# Tuning a minibinder against a PepSY domain-containing protein

The surface this binder covers, on a PepSY domain-containing protein from Paracoccaceae, is built from short helical stretches, the loop between them and neighboring strands. It offers an exposed methionine and isoleucine, several positively charged side chains, and backbone groups available for hydrogen bonding. All structures and binding effects here are computational predictions, not experimental measurements.

Target sequence: MRRILTTFALALVLTAGAARADNDCRVPAADWQPREAVLALAKDRGWTVTRIETDDGCYEVRGRDSEGRKLKARLDPAALAIIKLKLGEGECSVPMADWQPREAVQTLAKHNGWAVQRIKIDDGCYKILGRDGAGRKIEIALDPATLAVVETGYEFEEGDPGRFLAPGPAGTDGDSVGGLPAPDGGSAPE

Starting binder, 64 residues: NKEEIEEIIEELEEILAVIKAMIYALANGDNYGEESEKMIDFLWEEYKAYHAELVEYQKLLAQQ

Folding the sequences together gives this model.
């Protein structure tokens, strides 16, 4: 009885630690840039911010880009580097009975030159996780009935120049994140 | 009769909800791989079969 209770308590502690270790940012609070710096950076990029939240130790910015697309950006709270960027509306409401089969999703990915690592189901959409032809990590949300692209996502790795929102000294290589291209080959719905 | 048809519809809806939850768990789970893909494809076929049954009972109910 006593040993079972001790083991159960230890398991709870480990579970809490594991949940924290799975996430994107591990920056001490003293090293965080203030929310005002996030707003200034968003304004410099032409983003209209509707929310700034803290999620899993990162900043999460929601709004619209300069082209009016829904935007969700996950930022390192110290460097303000983009960790993940999503453009578009990744919610689908088609009943599962009307979905195209997973084989059609893989065929679409092949035609677009995407290397598929997995197909998830998220917010009622198919979501392709993989890499584009340039080797960049992508997340593509598809309407499950039409296979139209409804959301384009990028995950930036350390050293990827697309991580930085601020302009470079010359104003060329780091001056626009909102201009990231859609993954190749898919016809955009309307 | 109508009451029996309604009970069957409720049961089919519960089965479909469970199959959908299993597909979502496998598609989004940490141990994704070839075995989970095969199970998803199997569950997808089961989902379609039960859904076709649900549609037939819904038609029957509408005739009551």

The binder's first helix meets target M96 and I121, and its connecting loop lies by target R118. Its second helix runs past target R102, W99 and A97. Each candidate is made from the current lead, the best design so far, and compared with it. Mutations are always in the binder.

## A to K at position 27, Y to H at position 32, E to F at position 37

Binder A27 touches target I121 and makes a backbone hydrogen bond to R118. Binder Y32 contacts target R118 and hydrogen bonds to R102, which also forms a salt bridge with binder E37. The three mutations together rank far lower than the starting design. No reliable binding geometry emerges, and the loss cannot be assigned to any one of them.

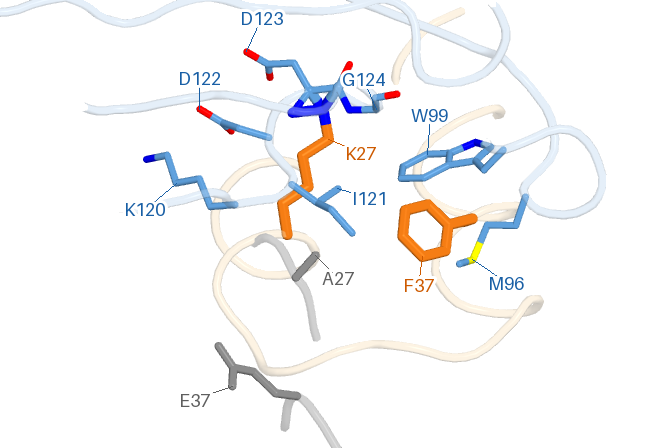
The mutations at binder positions 27 and 37 near target M96, W99, K120 and I121, with old side chains gray, new ones orange and target residues blue. Each close-up shows one of several predicted models, with close polar atoms joined by dashes; the text counts only contacts that most of the models share.

## G to Y at position 29

Binder G29, in the loop, makes a backbone hydrogen bond to target R118. With tyrosine here, predicted affinity is lower and the binder's placement is uncertain. Glycine can adopt backbone angles that other residues resist, so the loop may depend on that freedom.

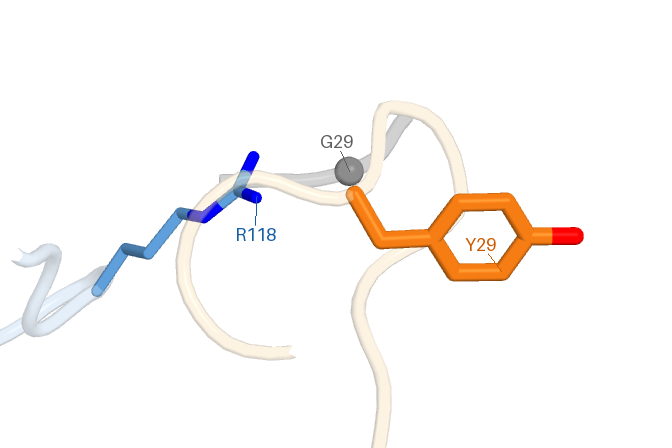
G to Y at position 29, beside target R118.

## N to D at position 28, G to F at position 29, Y to I at position 32

Binder N28 rests against target K120 and hydrogen bonds to the backbone of I121, while binder G29 and Y32 both meet target R118. This candidate scores far below the lead and has no dependable docked arrangement. Disturbing several neighboring strand contacts at once is a plausible cause.

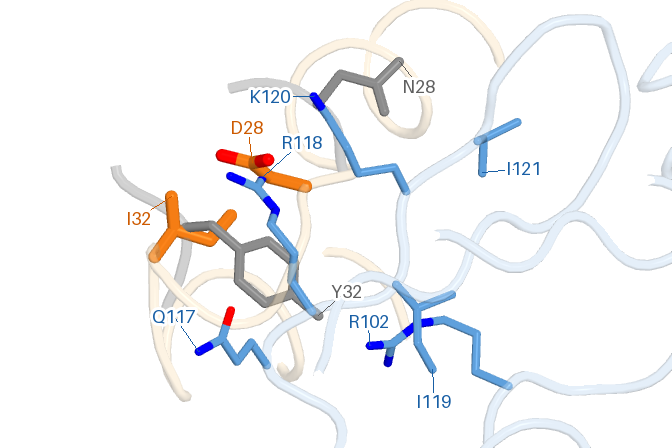
The mutations at positions 28 and 32, laid onto the earlier design's pose, with target R102 and Q117 through I121.

## I to A at position 40

Binder I40 lies against target R102. Trimming it to alanine is predicted to destabilize the complex, and the pose becomes unclear. Arginine has a hydrocarbon stem as well as a charged tip, and alanine is probably too short to support it.

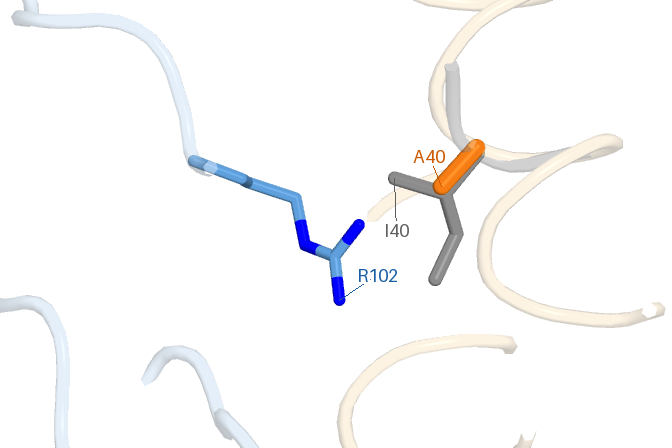
I to A at position 40, laid onto the earlier design's pose, with target R102.

## Y to A at position 32

Binder Y32 spans target R118 and R102. The alanine candidate ranks lower, without a trustworthy pose. It lacks both the ring and the hydroxyl, so either loss could be responsible.

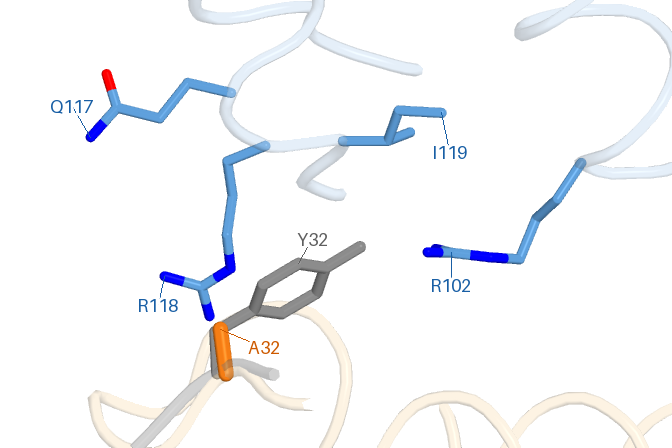
Y to A at position 32, with target R102, Q117, R118 and I119.

## I to F at position 23, D to K at position 41, Y to I at position 47

Binder I23 and Y47 both touch target M96, and Y47 also reaches A97. Binder D41 forms a salt bridge with target R102. Predicted affinity is much lower for this combination, whose interface cannot be placed with confidence. Reshaped packing around the methionine or a lysine facing the arginine could each contribute.

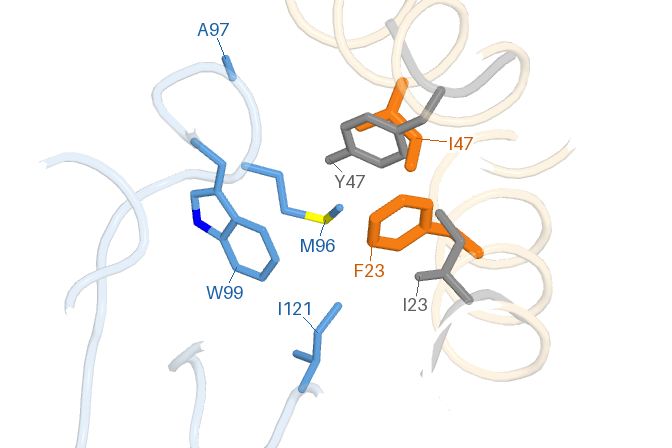
The mutations at positions 23 and 47, with target M96, A97, W99 and I121.

## Y to F at position 32

This mutation keeps the ring that meets target R118 but removes the hydroxyl that bonds to R102. It scores below the lead, and the docking is again uncertain. A ring alone appears insufficient, which suggests a role for the hydroxyl without establishing which partner it needs.

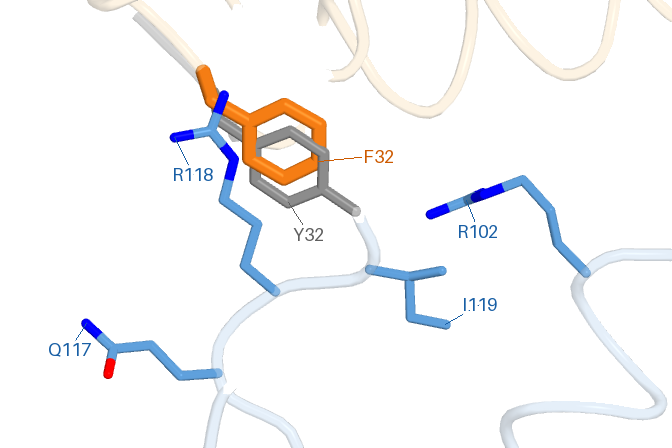
Y to F at position 32, with target R102, Q117, R118 and I119.

## E to M at position 37

Binder E37 pairs its negative charge with target R102. The methionine candidate ranks about level with the lead, and is not carried forward. Binder M37 lies along R102, and binder W44 gains contact with target P101. Meanwhile, binder N28 loses contact with target K120, and binder Y32 loses its bond to R102. The new packing may roughly offset the lost interactions.

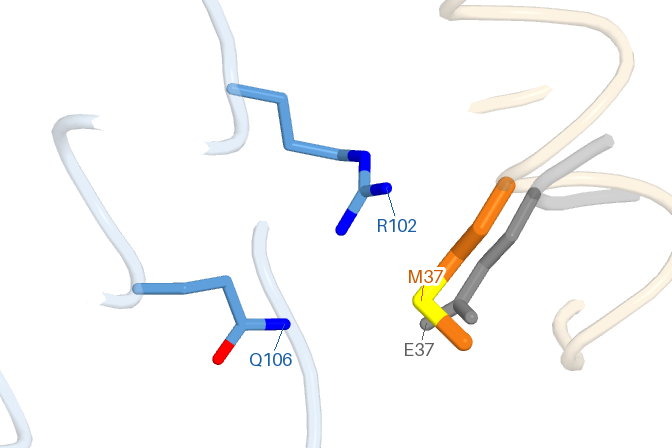
E to M at position 37, with target R102 and Q106.

## E to K at position 45

Binder E45, on the second helix, has no persistent contact with the target. Reversing its charge is predicted to stabilize the complex greatly, and this candidate becomes the current lead.

Binder K45 makes no lasting contact either, but other residues shift. Binder Y24 now touches target W99, and binder K48 hydrogen bonds to the backbone of target A97. Binder Y32 gives up its bond to target R102, so that particular bond seems dispensable. The benefit is probably indirect, perhaps through better charge balance on an acidic binder or a repositioned K48.

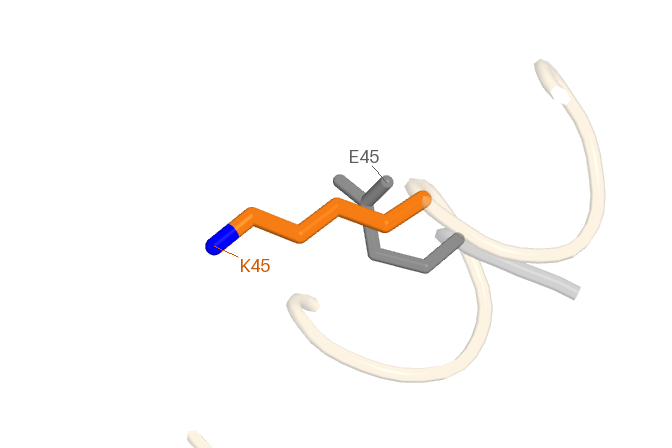
E to K at position 45, with no target residue close enough to be drawn.

## N to Y at position 28, Y to E at position 32, Y to F at position 47

In the current lead, binder N28 engages target R118, K120 and I121. Binder Y32 leans on target R118, and binder Y47 on target M96 and A97. The candidate ranks far lower and yields no reliable pose. Both ends of the interface change, so the source of the loss stays unresolved.

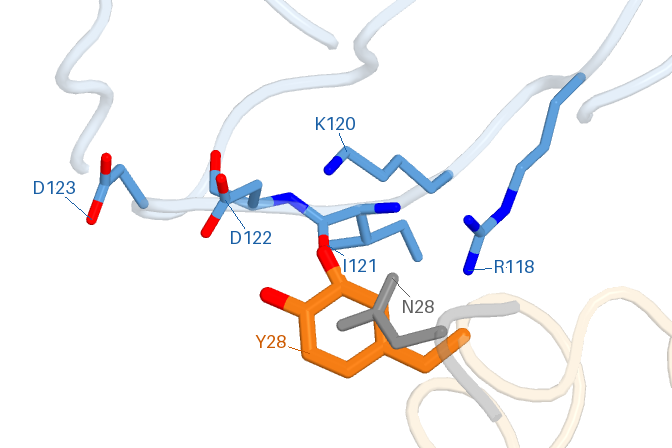
N to Y at position 28, with target R118, K120, I121, D122 and D123.

## K to N at position 48

Binder K48 hydrogen bonds to the backbone of target A97. Asparagine here scores far below the current lead, and the binder's position is poorly defined. Although asparagine can donate hydrogen bonds, it probably lacks the reach of lysine, and it also removes a positive charge.

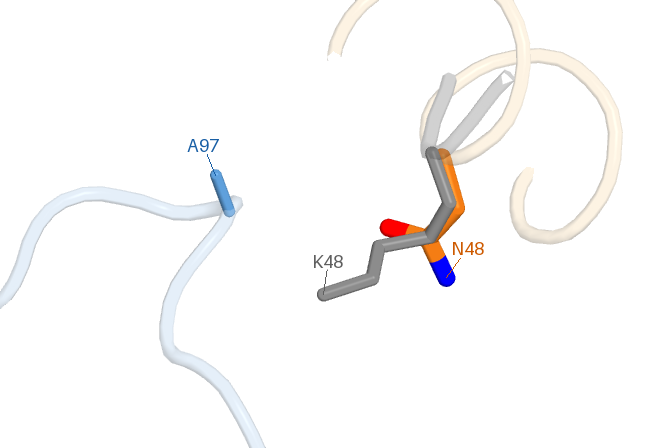
K to N at position 48, beside target A97.

## A to I at position 27

Binder A27 sits against target I121, with a backbone hydrogen bond to R118. Isoleucine is predicted to destabilize the complex severely. Binder I27 touches target R102, K120 and I121, but the bond to R118 is gone. Binder Y32 swaps its contact with R118 for packing and hydrogen bonding with R102, and binder I40 loses R102. The larger side chain seems to wedge the interface out of its preferred arrangement.

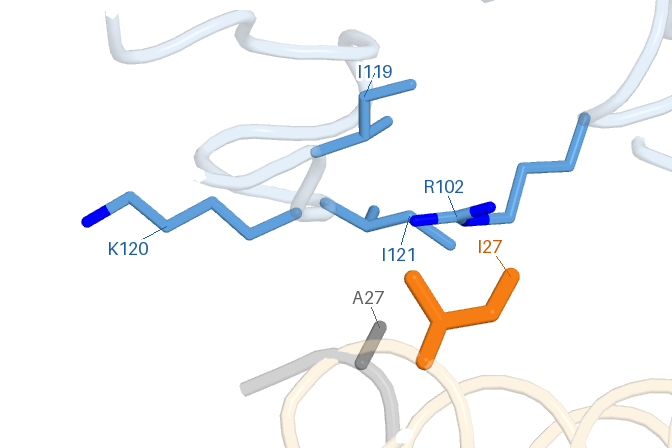
A to I at position 27, with target R102, I119, K120 and I121.

## W to L at position 44, E to K at position 56, K to E at position 59

In the current lead, binder W44 touches target P101, while binder E56 and K59 have no sustained target contacts. Predicted affinity is higher, and all three mutations are carried forward.

Binder L44 nestles against target M96, and positions 56 and 59 still make no lasting contact. Binder Y32 gains a hydrogen bond to the backbone of target I119, and binder D41 has a salt bridge with target R102. Binder K48 moves its hydrogen bond from the backbone of target A97 to that of W99, while binder Y24 loses contact with W99. A smaller residue at position 44 may let the helix settle differently, but this candidate does not isolate that effect.

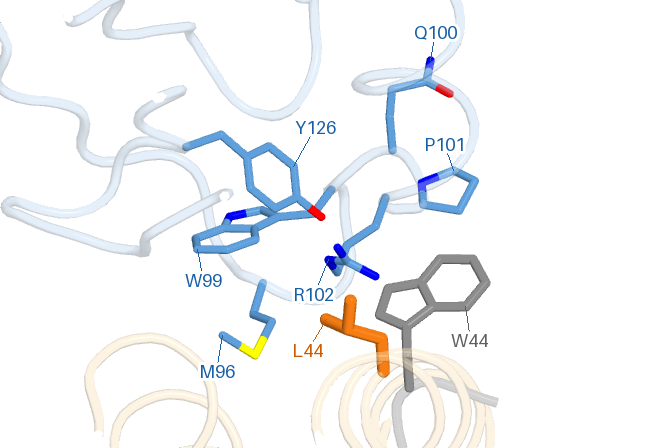
W to L at position 44, with target M96, W99, P101, R102 and Y126.

## E to M at position 37, in the current lead

Binder E37 now both lies against target R102 and forms a salt bridge with it. This time methionine ranks lower. Binder M37 keeps only the packing, and binder I40 loses contact with R102. Since glutamate already supplies packing here, methionine may have little to offer in exchange for the charge. The same mutation can fare differently as its surroundings change.

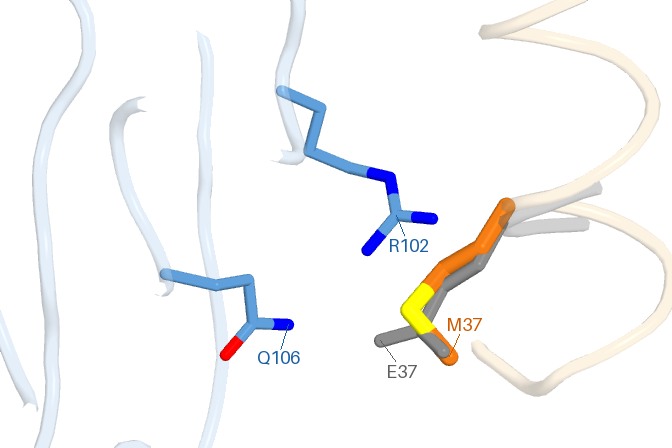
E to M at position 37, with target R102 and Q106.

## K to E at position 56

Binder K56 has no persistent target contact, and this mutation restores the original glutamate. Predicted affinity is essentially unchanged, so the lead keeps K56. Glutamate makes no lasting contact either. The earlier gain from three mutations therefore probably comes from position 44, position 59 or both.

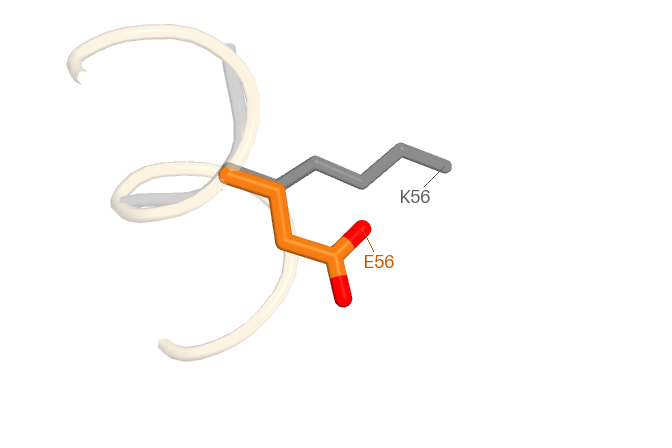
K to E at position 56, with no target residue near enough to be drawn.

## D to Q at position 41

Binder D41 forms a salt bridge with target R102. The glutamine candidate scores above the current lead and replaces it. Binder Q41 only grazes target R102 and E103, and binder E37 keeps its salt bridge with R102 but no longer packs against it. The contacts do not explain the gain. Glutamine may suit the helix better than aspartate, or avoid repulsion from target E103.

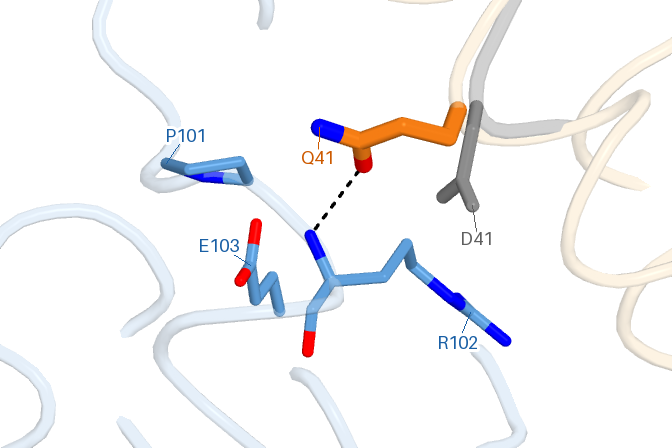
D to Q at position 41, with target P101, R102 and E103.

## Y to A at position 24, Y to N at position 32, L to V at position 44

Binder Y24 touches target M96 and I121, and binder L44 also meets M96. Binder Y32 lies against target R118 and bonds to the backbone of I119. Shrinking all three gives much lower predicted affinity and no credible pose. Lost packing is a likely cause, though the individual contributions are unknown.

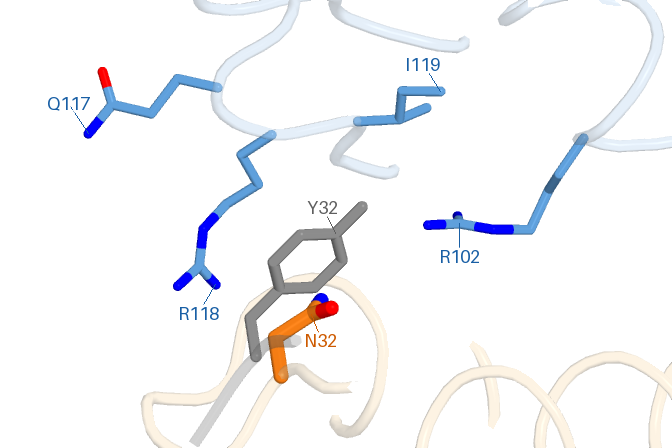
Y to N at position 32, with target R102, Q117, R118 and I119.

## I to V at position 40

Binder I40 supports target R102, and valine is just one carbon smaller. The candidate ranks far lower. Binder V40 still touches R102, but binder Y32 loses its hydrogen bond to the backbone of target I119. Taken with the alanine result, this suggests that isoleucine's full bulk helps organize the nearby contacts.

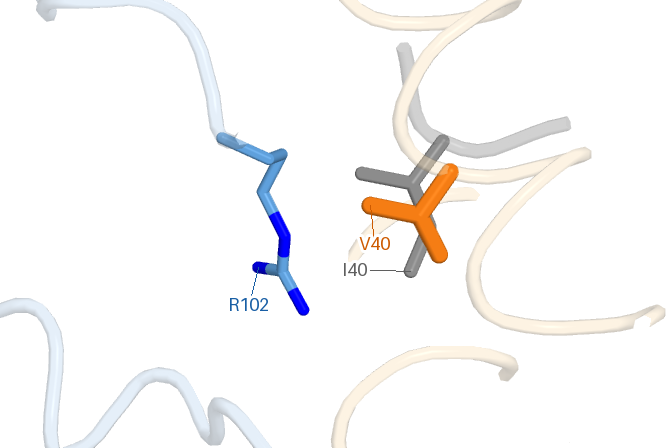
I to V at position 40, beside target R102.

## What this target wants from a binder

The best design ranks far higher than the start and has a confidently predicted interface. It carries D to Q at position 41, W to L at position 44, E to K at position 45, E to K at position 56 and K to E at position 59.

Final binder: NKEEIEEIIEELEEILAVIKAMIYALANGDNYGEESEKMIQFLLKEYKAYHAELVKYQELLAQQ

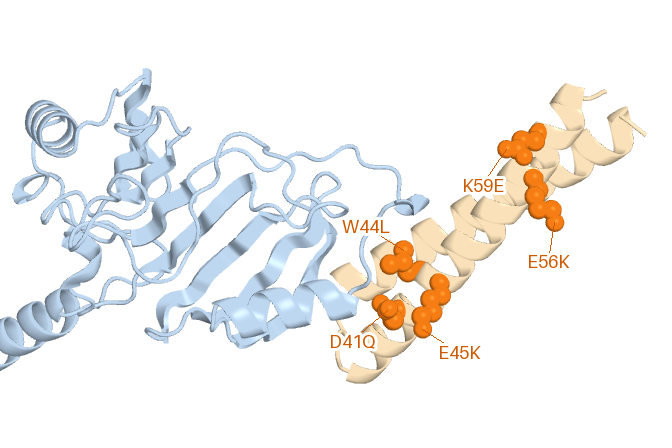
The whole final complex, with the target pale blue, the binder pale orange and side chains that differ from the start as orange spheres.

The predictions favor hydrocarbon-rich side chains around target M96, supplied by binder K20, I23, Y24, L44 and Y47, although these are not tested singly. Beside them, binder Y47, K48 and H51 cover target A97. Position 48 appears to need a long hydrogen-bond donor that reaches the target backbone.

Along target R118 to I121, the predictions favor a small residue at binder position 27, glycine at 29 and tyrosine at 32, with N28 adding a hydrogen bond to the target backbone. Target R102 is best served by isoleucine at binder position 40 and glutamate at 37, with neutral glutamine preferred to aspartate at 41. Lysine at binder position 45 is strongly favored despite making no lasting contact.

The changes to avoid, by these predictions, are added bulk at binder positions 27 and 29, shorter side chains at 40 and 48, and loss of the tyrosine hydroxyl at 32.